Editing a minibinder against 4,5-dioxygenase

The target is a 4,5-dioxygenase from Pseudomonadota: MIPADPARRSGESPAVESWHAHVYFDAATRDAAWALRERIVATFGAAMQMGRFHERPVGPHPRWSYQVAFKPEEFARIATWLALHHDGLDVFLHPNTGDALTDHRDRAIWIGRSHVLDLAVLGG

The starting binder is: QEPELSPEQEAAYEREYRAEYEALAASGDRRALQRFQANERQYRANFVRNVRQLAEEKRDGDDDYDQ

Backbone model:
């Protein structure tokens, strides 16, 4: 098995500076997404930064969403909680390593159903 | 002159901080606990910022961009 990415071929592991979790929703699930957002802040709001509540697709995201940004030290706690309490909403998690395209394309973690991202906006 | 957090929000912050402190203490990861304690001021600032964000959006509605 030989990776196409030169960094992966060389065996180097890039540093993970942070993680993003994007909670996906739409008009039908808007209220559920807001309620989950309130629980997220009440549960670990000291350990992350909440993004804006987007009632439209933004960036590479094909659905409405909001972002939860956190440090690698928080990953186990936050990802575990989201896996258990996402209330049927889909969540896209990715690391931030300085290579946004690779981070979204090759390093995605999905809670719930996966979605096709608009990767062209990431310089591809 | 309004305080940063309501009494209910203060209690929520204190619960979160204490829960994480206890979890890190129980894990035995001394470095993680030291980093956690060293960052208390930042953790409070994060909590306050997030609470204000939600309150603003509840009143004003949609806006702006995340990465």
């Amino acid at each position: 098995m030989i990776p196409a990415d030169p960094a992966r071929r060389s065996g180097e592991s890039p540093a993970v500076e942070s993680w993003h979790a994007h909670v996906y929703f739409d008009a039908a699930t808007r209220d559920a997404a807001w309620a989950l957002r309130e629980r997220i802040v009440a549960t670990f709001g000291a350990a992350m930064q909440m993004g804006r509540f987007h009632e439209r697709p933004v960036g590479p995201h094909p659905r409405w969403s909001y972002q939860v940004a956190f440090k690698p030290e928080e990953f186990a706690r936050i990802a575990t909680w989201l896996a258990l309490h996402h209330d049927g909403l889909d969540v896209f998690l990715h690391p931030n390593t300085g290579d946004a395209l690779t981070d979204h394309r090759d390093r995605a973690i999905w809670i719930g159903r996966s979605h096709v991202l608009d990767l062209a906006v990431l310089g591809g | 002159q309004e305080p940063e957090l309501s009494p209910e929000q203060e209690a929520a912050y204190e619960r979160e901080y204490r829960a994480e402190y206890e979890a890190l203490a129980a894990s035995g990861d001394r470095r993680a606990l030291q980093r956690f304690q060293a960052n208390e001021r930042q953790y409070r600032a994060n909590f306050v910022r997030n609470v204000r964000q939600l309150a603003e959006e509840k009143r004003d509605g949609d806006d702006d961009y995340d990465q």

All structures and binding outcomes here are predictions from computer models of the two proteins together, not measurements.

1. Binder Leu54 rests against target Trp34, Arg37, Glu38 and Val41, while binder Asp66 has no steady partner. Is L54E+D66T worth pursuing for binding? Prediction: No, it binds far worse. No reliable pose emerges, plausibly because a charge replaces a sheltered hydrophobic side chain. The parent sequence, meaning the best design so far, changes only when a variant improves on it.

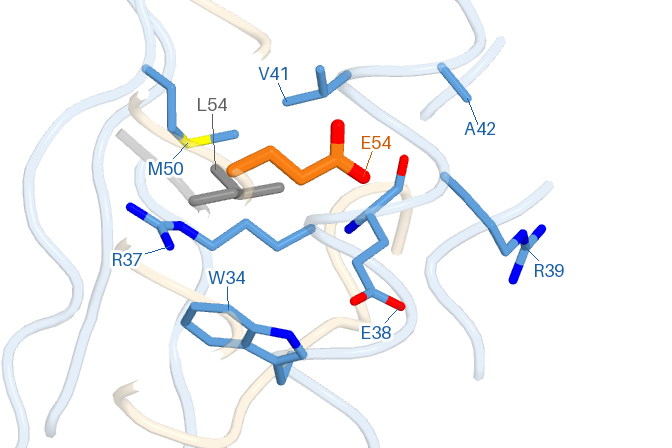
L54E is overlaid on the parent pose near target Trp34 and Val41, with the old side chain gray, the new orange and target residues blue. Throughout, dashed lines are the polar contacts of just the one model drawn; a bond that most other predictions lack is treated as absent in the text.

2. Binder Glu56 makes no lasting contact, and Gly61 grazes target Arg52. Is E56W+G61Q worse at binding than the parent sequence? Prediction: No, it is about equivalent. Gln61 hydrogen-bonds to target Arg30, while Trp56 finds no partner. A peripheral hydrogen bond may offer little over one to water.

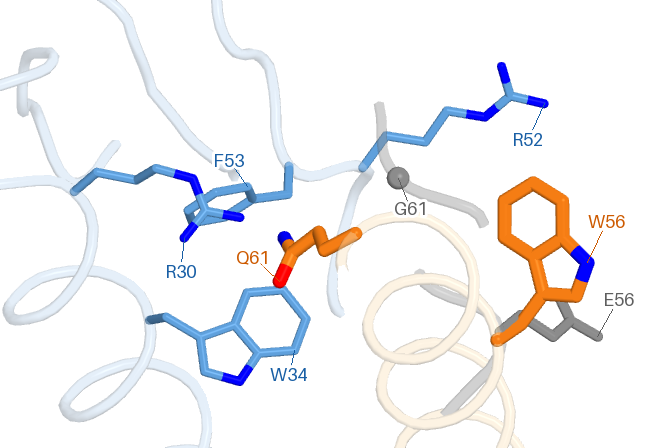
E56W+G61Q is shown with target Arg30, Trp34 and Arg52.

3. Binder Glu57 touches target Trp34, forms salt bridges with Arg37 and Arg52, and hydrogen-bonds to the Phe53 backbone; binder Gln67 is free. Does E57S+Q67N make binding stronger or weaker? Prediction: Weaker. Ser57 keeps none of those contacts. New ones, including Asn67 backbone bonds to target His22, His94 and His104, apparently cannot compensate.

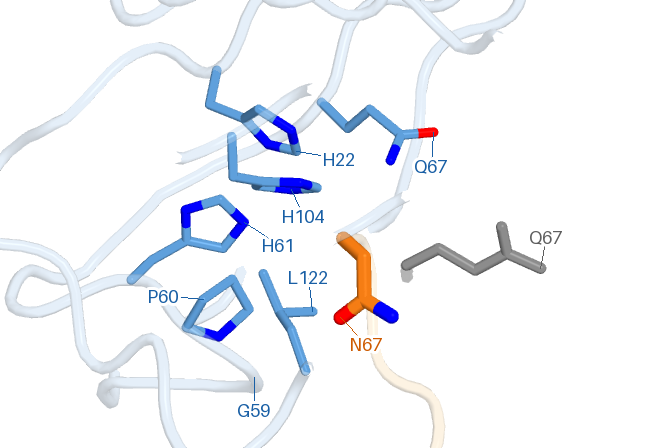
Q67N is shown with target His22, Pro60 and His104.

4. Binder Tyr43 brushes target Ala46, and Leu54 sits against target Trp34 and Val41. Is Y43R+L54Y worth pursuing? Prediction: No, it binds much worse. The binder cannot be placed with confidence. Tyrosine may be too bulky for the leucine site, though the new arginine could also contribute.

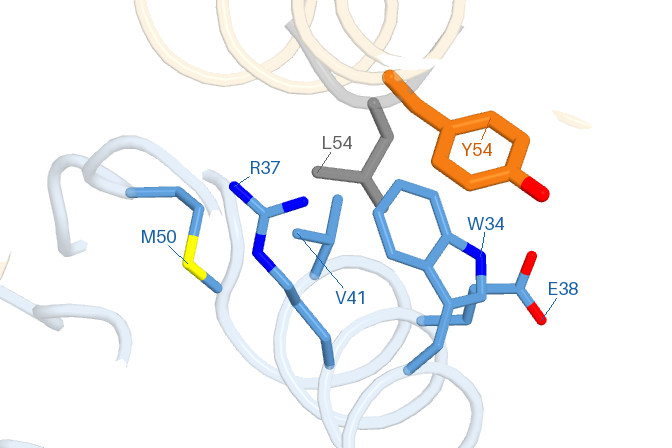
L54Y is overlaid on the parent pose beside target Trp34 and Val41.

5. Binder Gln53 skims target Arg37, Met50, Gly51 and Arg52, and Asp62 lies near the similarly charged target Glu55. Does Q53W+D62R bind worse than the parent sequence? Prediction: Yes, far worse. No dependable complex results. Tryptophan may crowd the interface, outweighing any relief of charge repulsion.

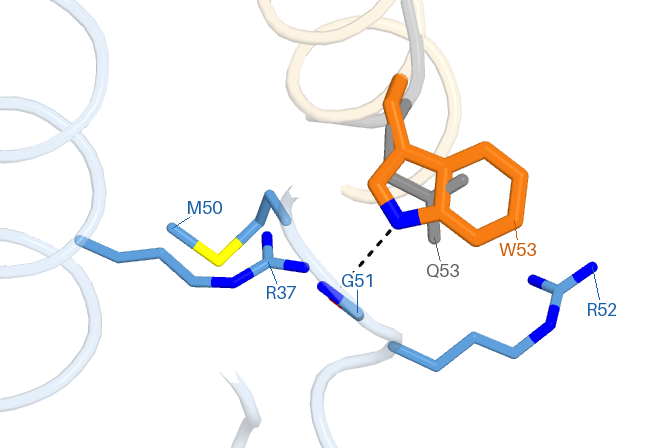
Q53W is shown with target Arg37, Met50, Gly51 and Arg52.

6. Binder Glu20 sits near target Glu74, and Asn46 touches target Ala46 and bonds to its backbone. Is binding stronger or weaker with E20I+N46F? Prediction: Neither, about equal. Ile20 meets target Arg77, and Phe46 lies against target Ala46. Reduced repulsion and new packing may balance the lost hydrogen bond.

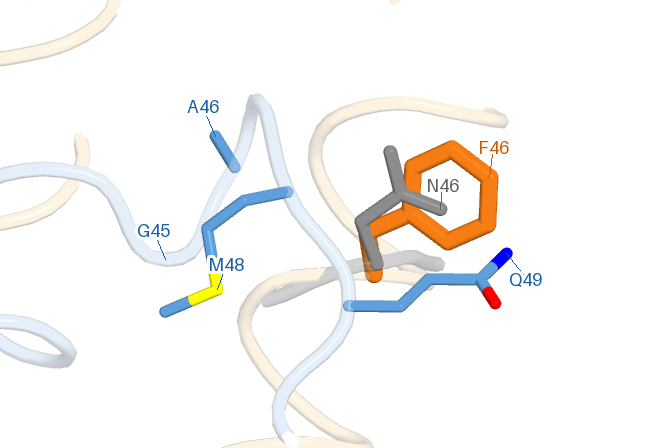
N46F is shown with target Gly45, Ala46 and Met48.

7. Binder Leu54 covers the target helix from Trp34 to Val41, and Asp62 neighbors target Glu55. Is L54I+D62E worth pursuing? Prediction: Not for binding, which is essentially unchanged. Ile54 keeps leucine's partners, Glu62 is free, and binder Glu57 loses its bridge to target Arg52. Isoleucine's similar size and hydrophobicity probably explain the tolerance.

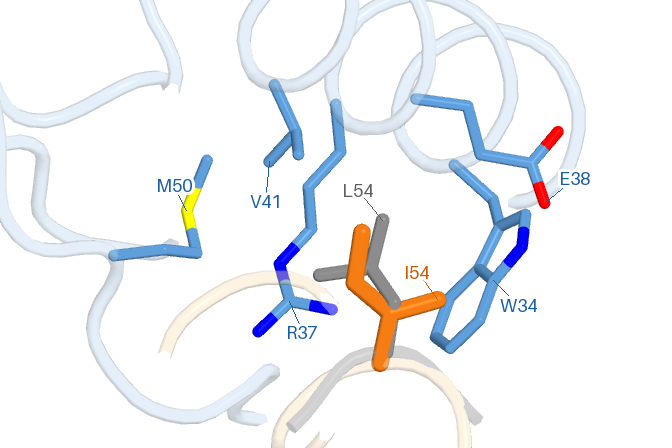
L54I is shown with target Trp34, Arg37, Glu38 and Val41.

8. Binder Glu20 faces target Glu74, while Asn50 hydrogen-bonds to the target backbone at Gly45, Met48 and Met50. Is E20K+N50V a worse binder than the parent sequence? Prediction: Yes, by a wide margin. Its pose is uncertain. Valine's side chain cannot form hydrogen bonds, which likely overwhelms any benefit from the charge reversal.

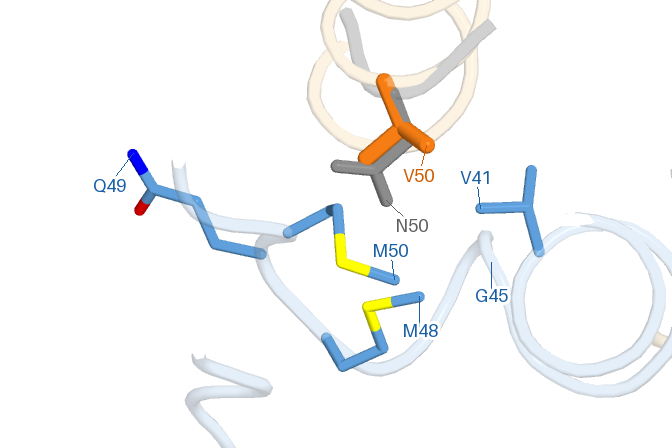
N50V is overlaid on the parent pose near target Gly45, Met48 and Met50.

9. Binder Arg35 has no regular partner, and Phe47 lies over target Gly45 and Ala46. Which word fits R35Y+F47L binding, stronger or weaker? Prediction: Weaker. Leu47 keeps those partners and Tyr35 reaches target Glu73, but binder Glu16 loses its bonds to target Gly45 and Ala46. That looser hold on the loop may be the cost.

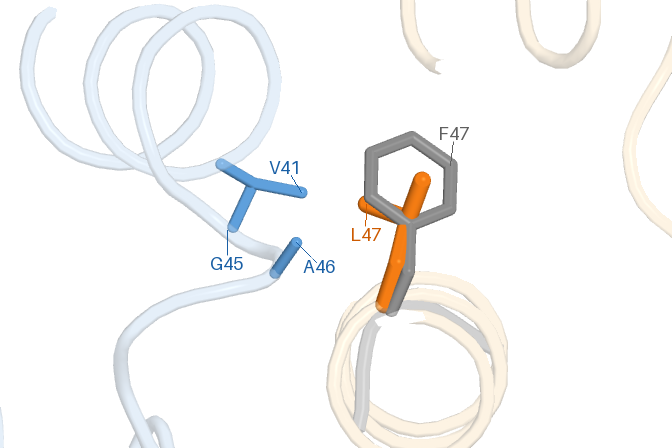
F47L is shown with target Val41, Gly45 and Ala46.

10. Binder Ala23 makes no steady contact, and Tyr43 only grazes target Ala46. Is A23R+Y43F worth pursuing? Prediction: Yes, it binds better. Phe43 settles against target Ala46 as binder Tyr13 loses that contact, and Arg23 has no fixed partner. Removing the hydroxyl may favor nonpolar packing, but neither edit is tested alone. This variant becomes the parent sequence.

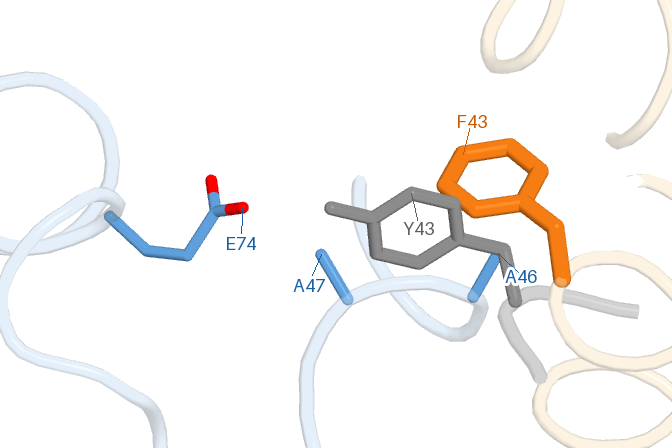
Y43F is shown with target Ala46, Ala47 and Glu74.

11. Binder Asn50 bonds to the target loop's backbone, and Leu54 leans on the adjoining target helix. Does N50Y+L54N bind worse than the parent sequence? Prediction: Yes, much worse. No convincing pose appears. Either edit could be responsible: tyrosine cannot mimic a compact amide, and asparagine offers little hydrophobic surface.

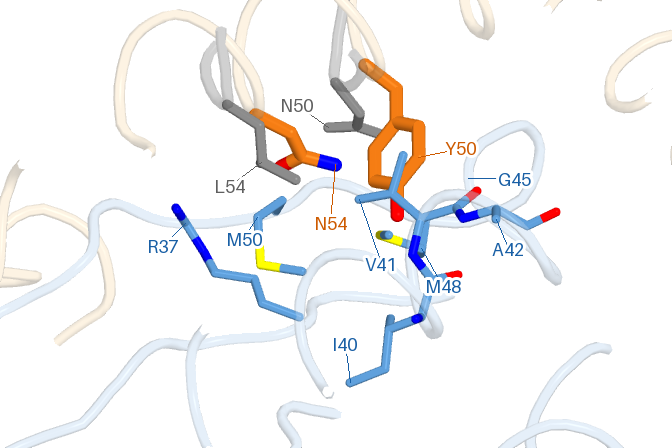
N50Y+L54N is overlaid on the parent pose near target Arg37, Val41 and Met48.

12. Binder Glu16 bonds to the backbone of target Gly45, Ala46 and Ala47, and Phe43 touches target Ala46. Does E16Q+F43I strengthen or weaken binding? Prediction: Neither, it is about equal. Gln16 bonds to the backbone of target Val41, Ala42, Gly45 and Ala46, while Ile43 scarcely reaches the target. Gains and losses may cancel.

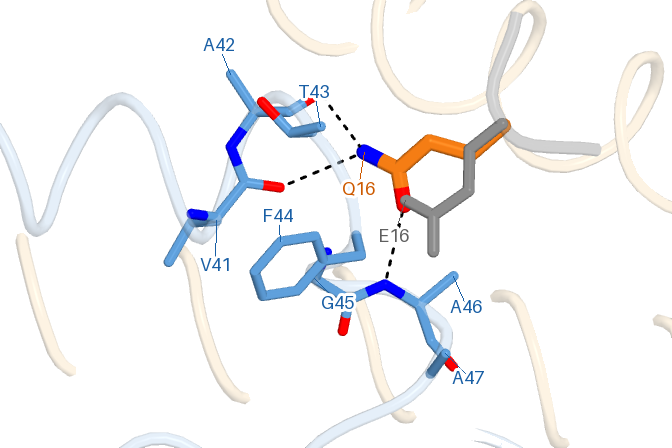
E16Q is shown with target Val41 through Ala47.

13. Binder Glu57 touches target Trp34 and pairs with target Arg37, while binder Asp63 is unengaged. Is E57M+D63K worth pursuing? Prediction: No, it binds far worse. The model finds no trustworthy arrangement. Methionine cannot form a salt bridge, and both edits make this end of the binder less negative, which probably suits the target's arginines poorly.

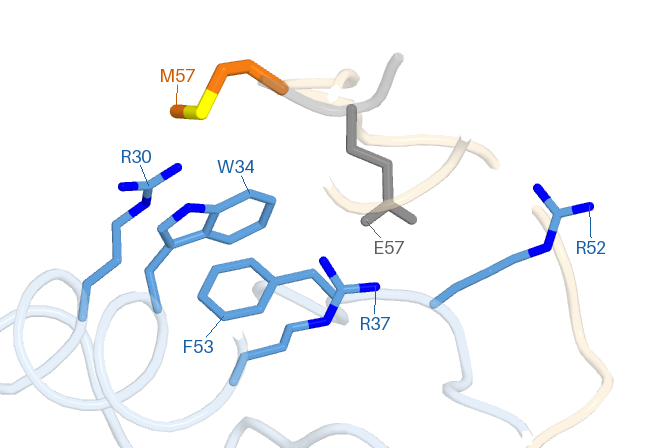
E57M is shown with target Trp34, Arg37 and Arg52.

14. Binder Glu16 holds the target backbone from Gly45 to Ala47, and Leu54 nestles by target Trp34 and Val41. Is E16D+L54M worse at binding than the parent sequence? Prediction: Yes, far worse. Although both edits are conservative, no reliable pose remains. Aspartate may fall short of the loop, or flexible methionine may fit less snugly.

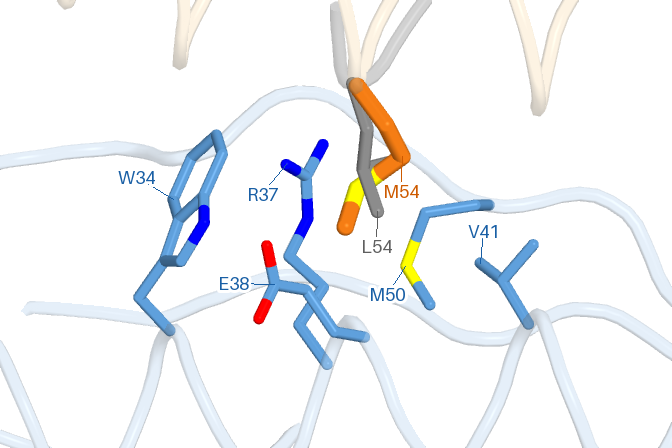
L54M is shown with target Trp34, Arg37 and Val41.

15. Binder Glu20 holds a negative charge near target Glu74, and binder Asp63 has no steady partner. Is binding stronger or weaker with E20K+D63S? Prediction: Stronger. Lys20 forms a salt bridge with target Glu74, binder Arg23 now touches target Arg77, and Ser63 is free. Turning repulsion into attraction is the likely gain, which suggests N50V was the problem in variant 8. Both edits join the parent sequence.

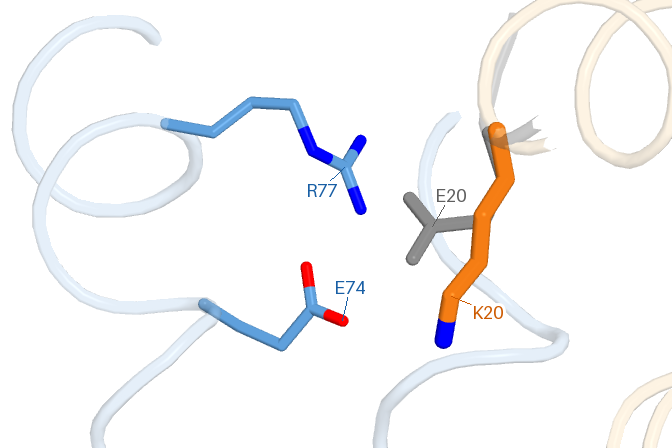
E20K is shown with target Glu74 and Arg77.

16. With Lys20 in place, binder Glu16 still bonds to the target loop, and Phe43 still meets target Ala46. Is E16Q+F43I worth pursuing in this setting? Prediction: Not for binding, which stays about the same. Gln16 again trades the target Ala47 bond for bonds to Val41 and Ala42, probably because an amide can donate hydrogen bonds as well as accept them. Ile43 makes only glancing contact.

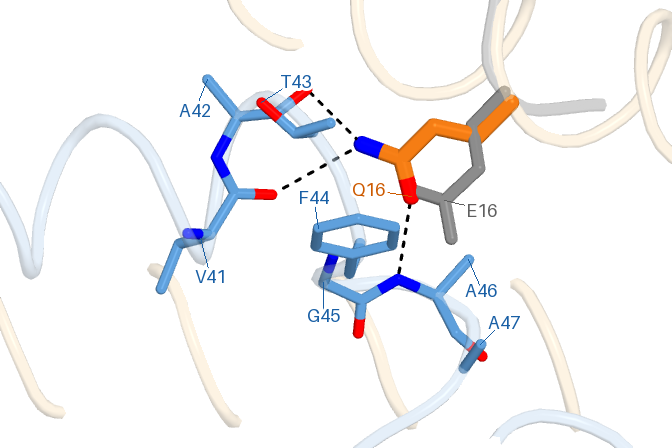
E16Q is shown with target Val41, Ala42, Gly45 and Ala46.

17. Binder Gln9 has no lasting contact, while Glu16 touches target Phe44 and Ala46 alongside its backbone bonds. Does Q9Y+E16Q bind worse than the parent sequence? Prediction: No, it is roughly equivalent. Tyr9 reaches target Ala42 and Gln16 rearranges the bonds as before, but binder Asn46 and Asn50 lose some packing. The contacts seem merely redistributed.

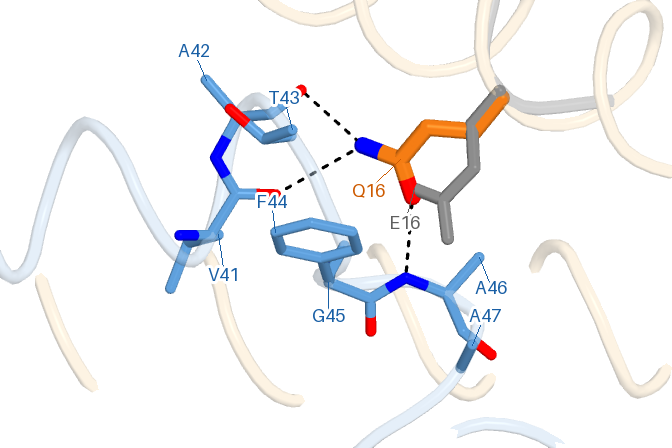
E16Q is shown with target Ala42, Thr43, Phe44 and Gly45.

18. Binder Glu16 bonds to the target loop, and Glu57 bridges target Arg37 and Arg52. Is E16N+E57F binding stronger or weaker? Prediction: Weaker. The pose shifts, with Asn16 bonding to the backbone of target Ala42, Gly45 and Ala46, and Phe57 lying against target Trp34 and Phe53. Aromatic packing seems a poor substitute for salt bridges, though the shorter Asn16 may share the blame.

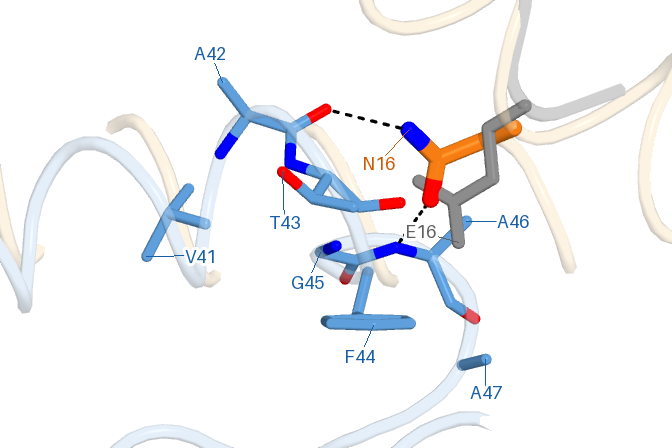
E16N is shown with target Ala42, Gly45 and Ala46.

19. Binder Lys20 pairs with target Glu74, and Arg23 rests against target Arg77 despite their like charges. Is K20R+R23M worth pursuing? Prediction: No, it binds worse. Arg20 keeps the salt bridge but lies close to target Arg77, and Met23 makes no steady contact. Repulsion at position 20, lost packing at 23, or both could explain it.

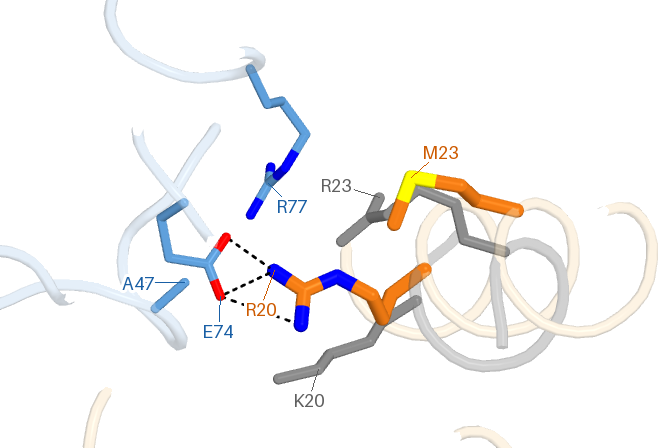
K20R+R23M is shown with target Ala47, Glu74 and Arg77.

The best design is variant 15, which carries E20K+A23R+Y43F+D63S and is predicted to bind far better than the start: QEPELSPEQEAAYEREYRAKYERLAASGDRRALQRFQANERQFRANFVRNVRQLAEEKRDGDSDYDQ

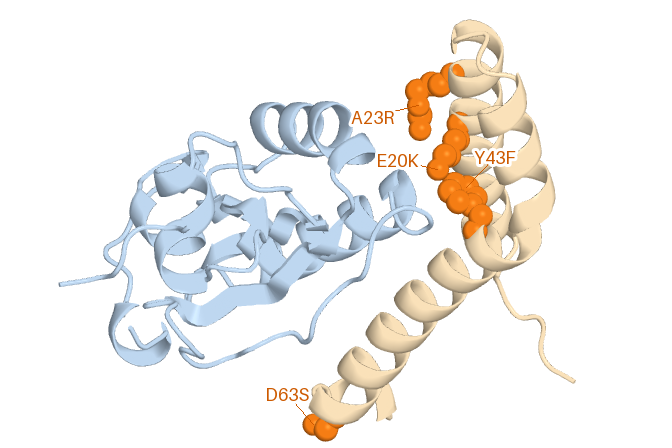
The final complex shows the target in pale blue and the binder in pale orange, with side chains that differ from the start as orange spheres.

What does this target want from a binder? The predictions favor a core on the binder's second helix: a compact amide at Asn50 for the target loop's backbone, a branched hydrophobic leucine or isoleucine at 54 against target Trp34 and Val41, and an acidic Glu57 for target Arg37 and Arg52. On the first helix, they favor glutamate or glutamine at 16 to bond to that same loop, and lysine at 20 opposite target Glu74. The best design also places Phe43 and Phe47 around target Ala46, and Arg23 against target Arg77, although isoleucine at 43 is tolerated alongside Gln16.

The predictions disfavor variants that replace Asn50 with valine or tyrosine, remove the charge at 57, shorten residue 16, put tryptophan at 53, or give 54 a polar, aromatic or methionine side chain. Because every variant pairs two edits, these preferences for individual positions remain inferences.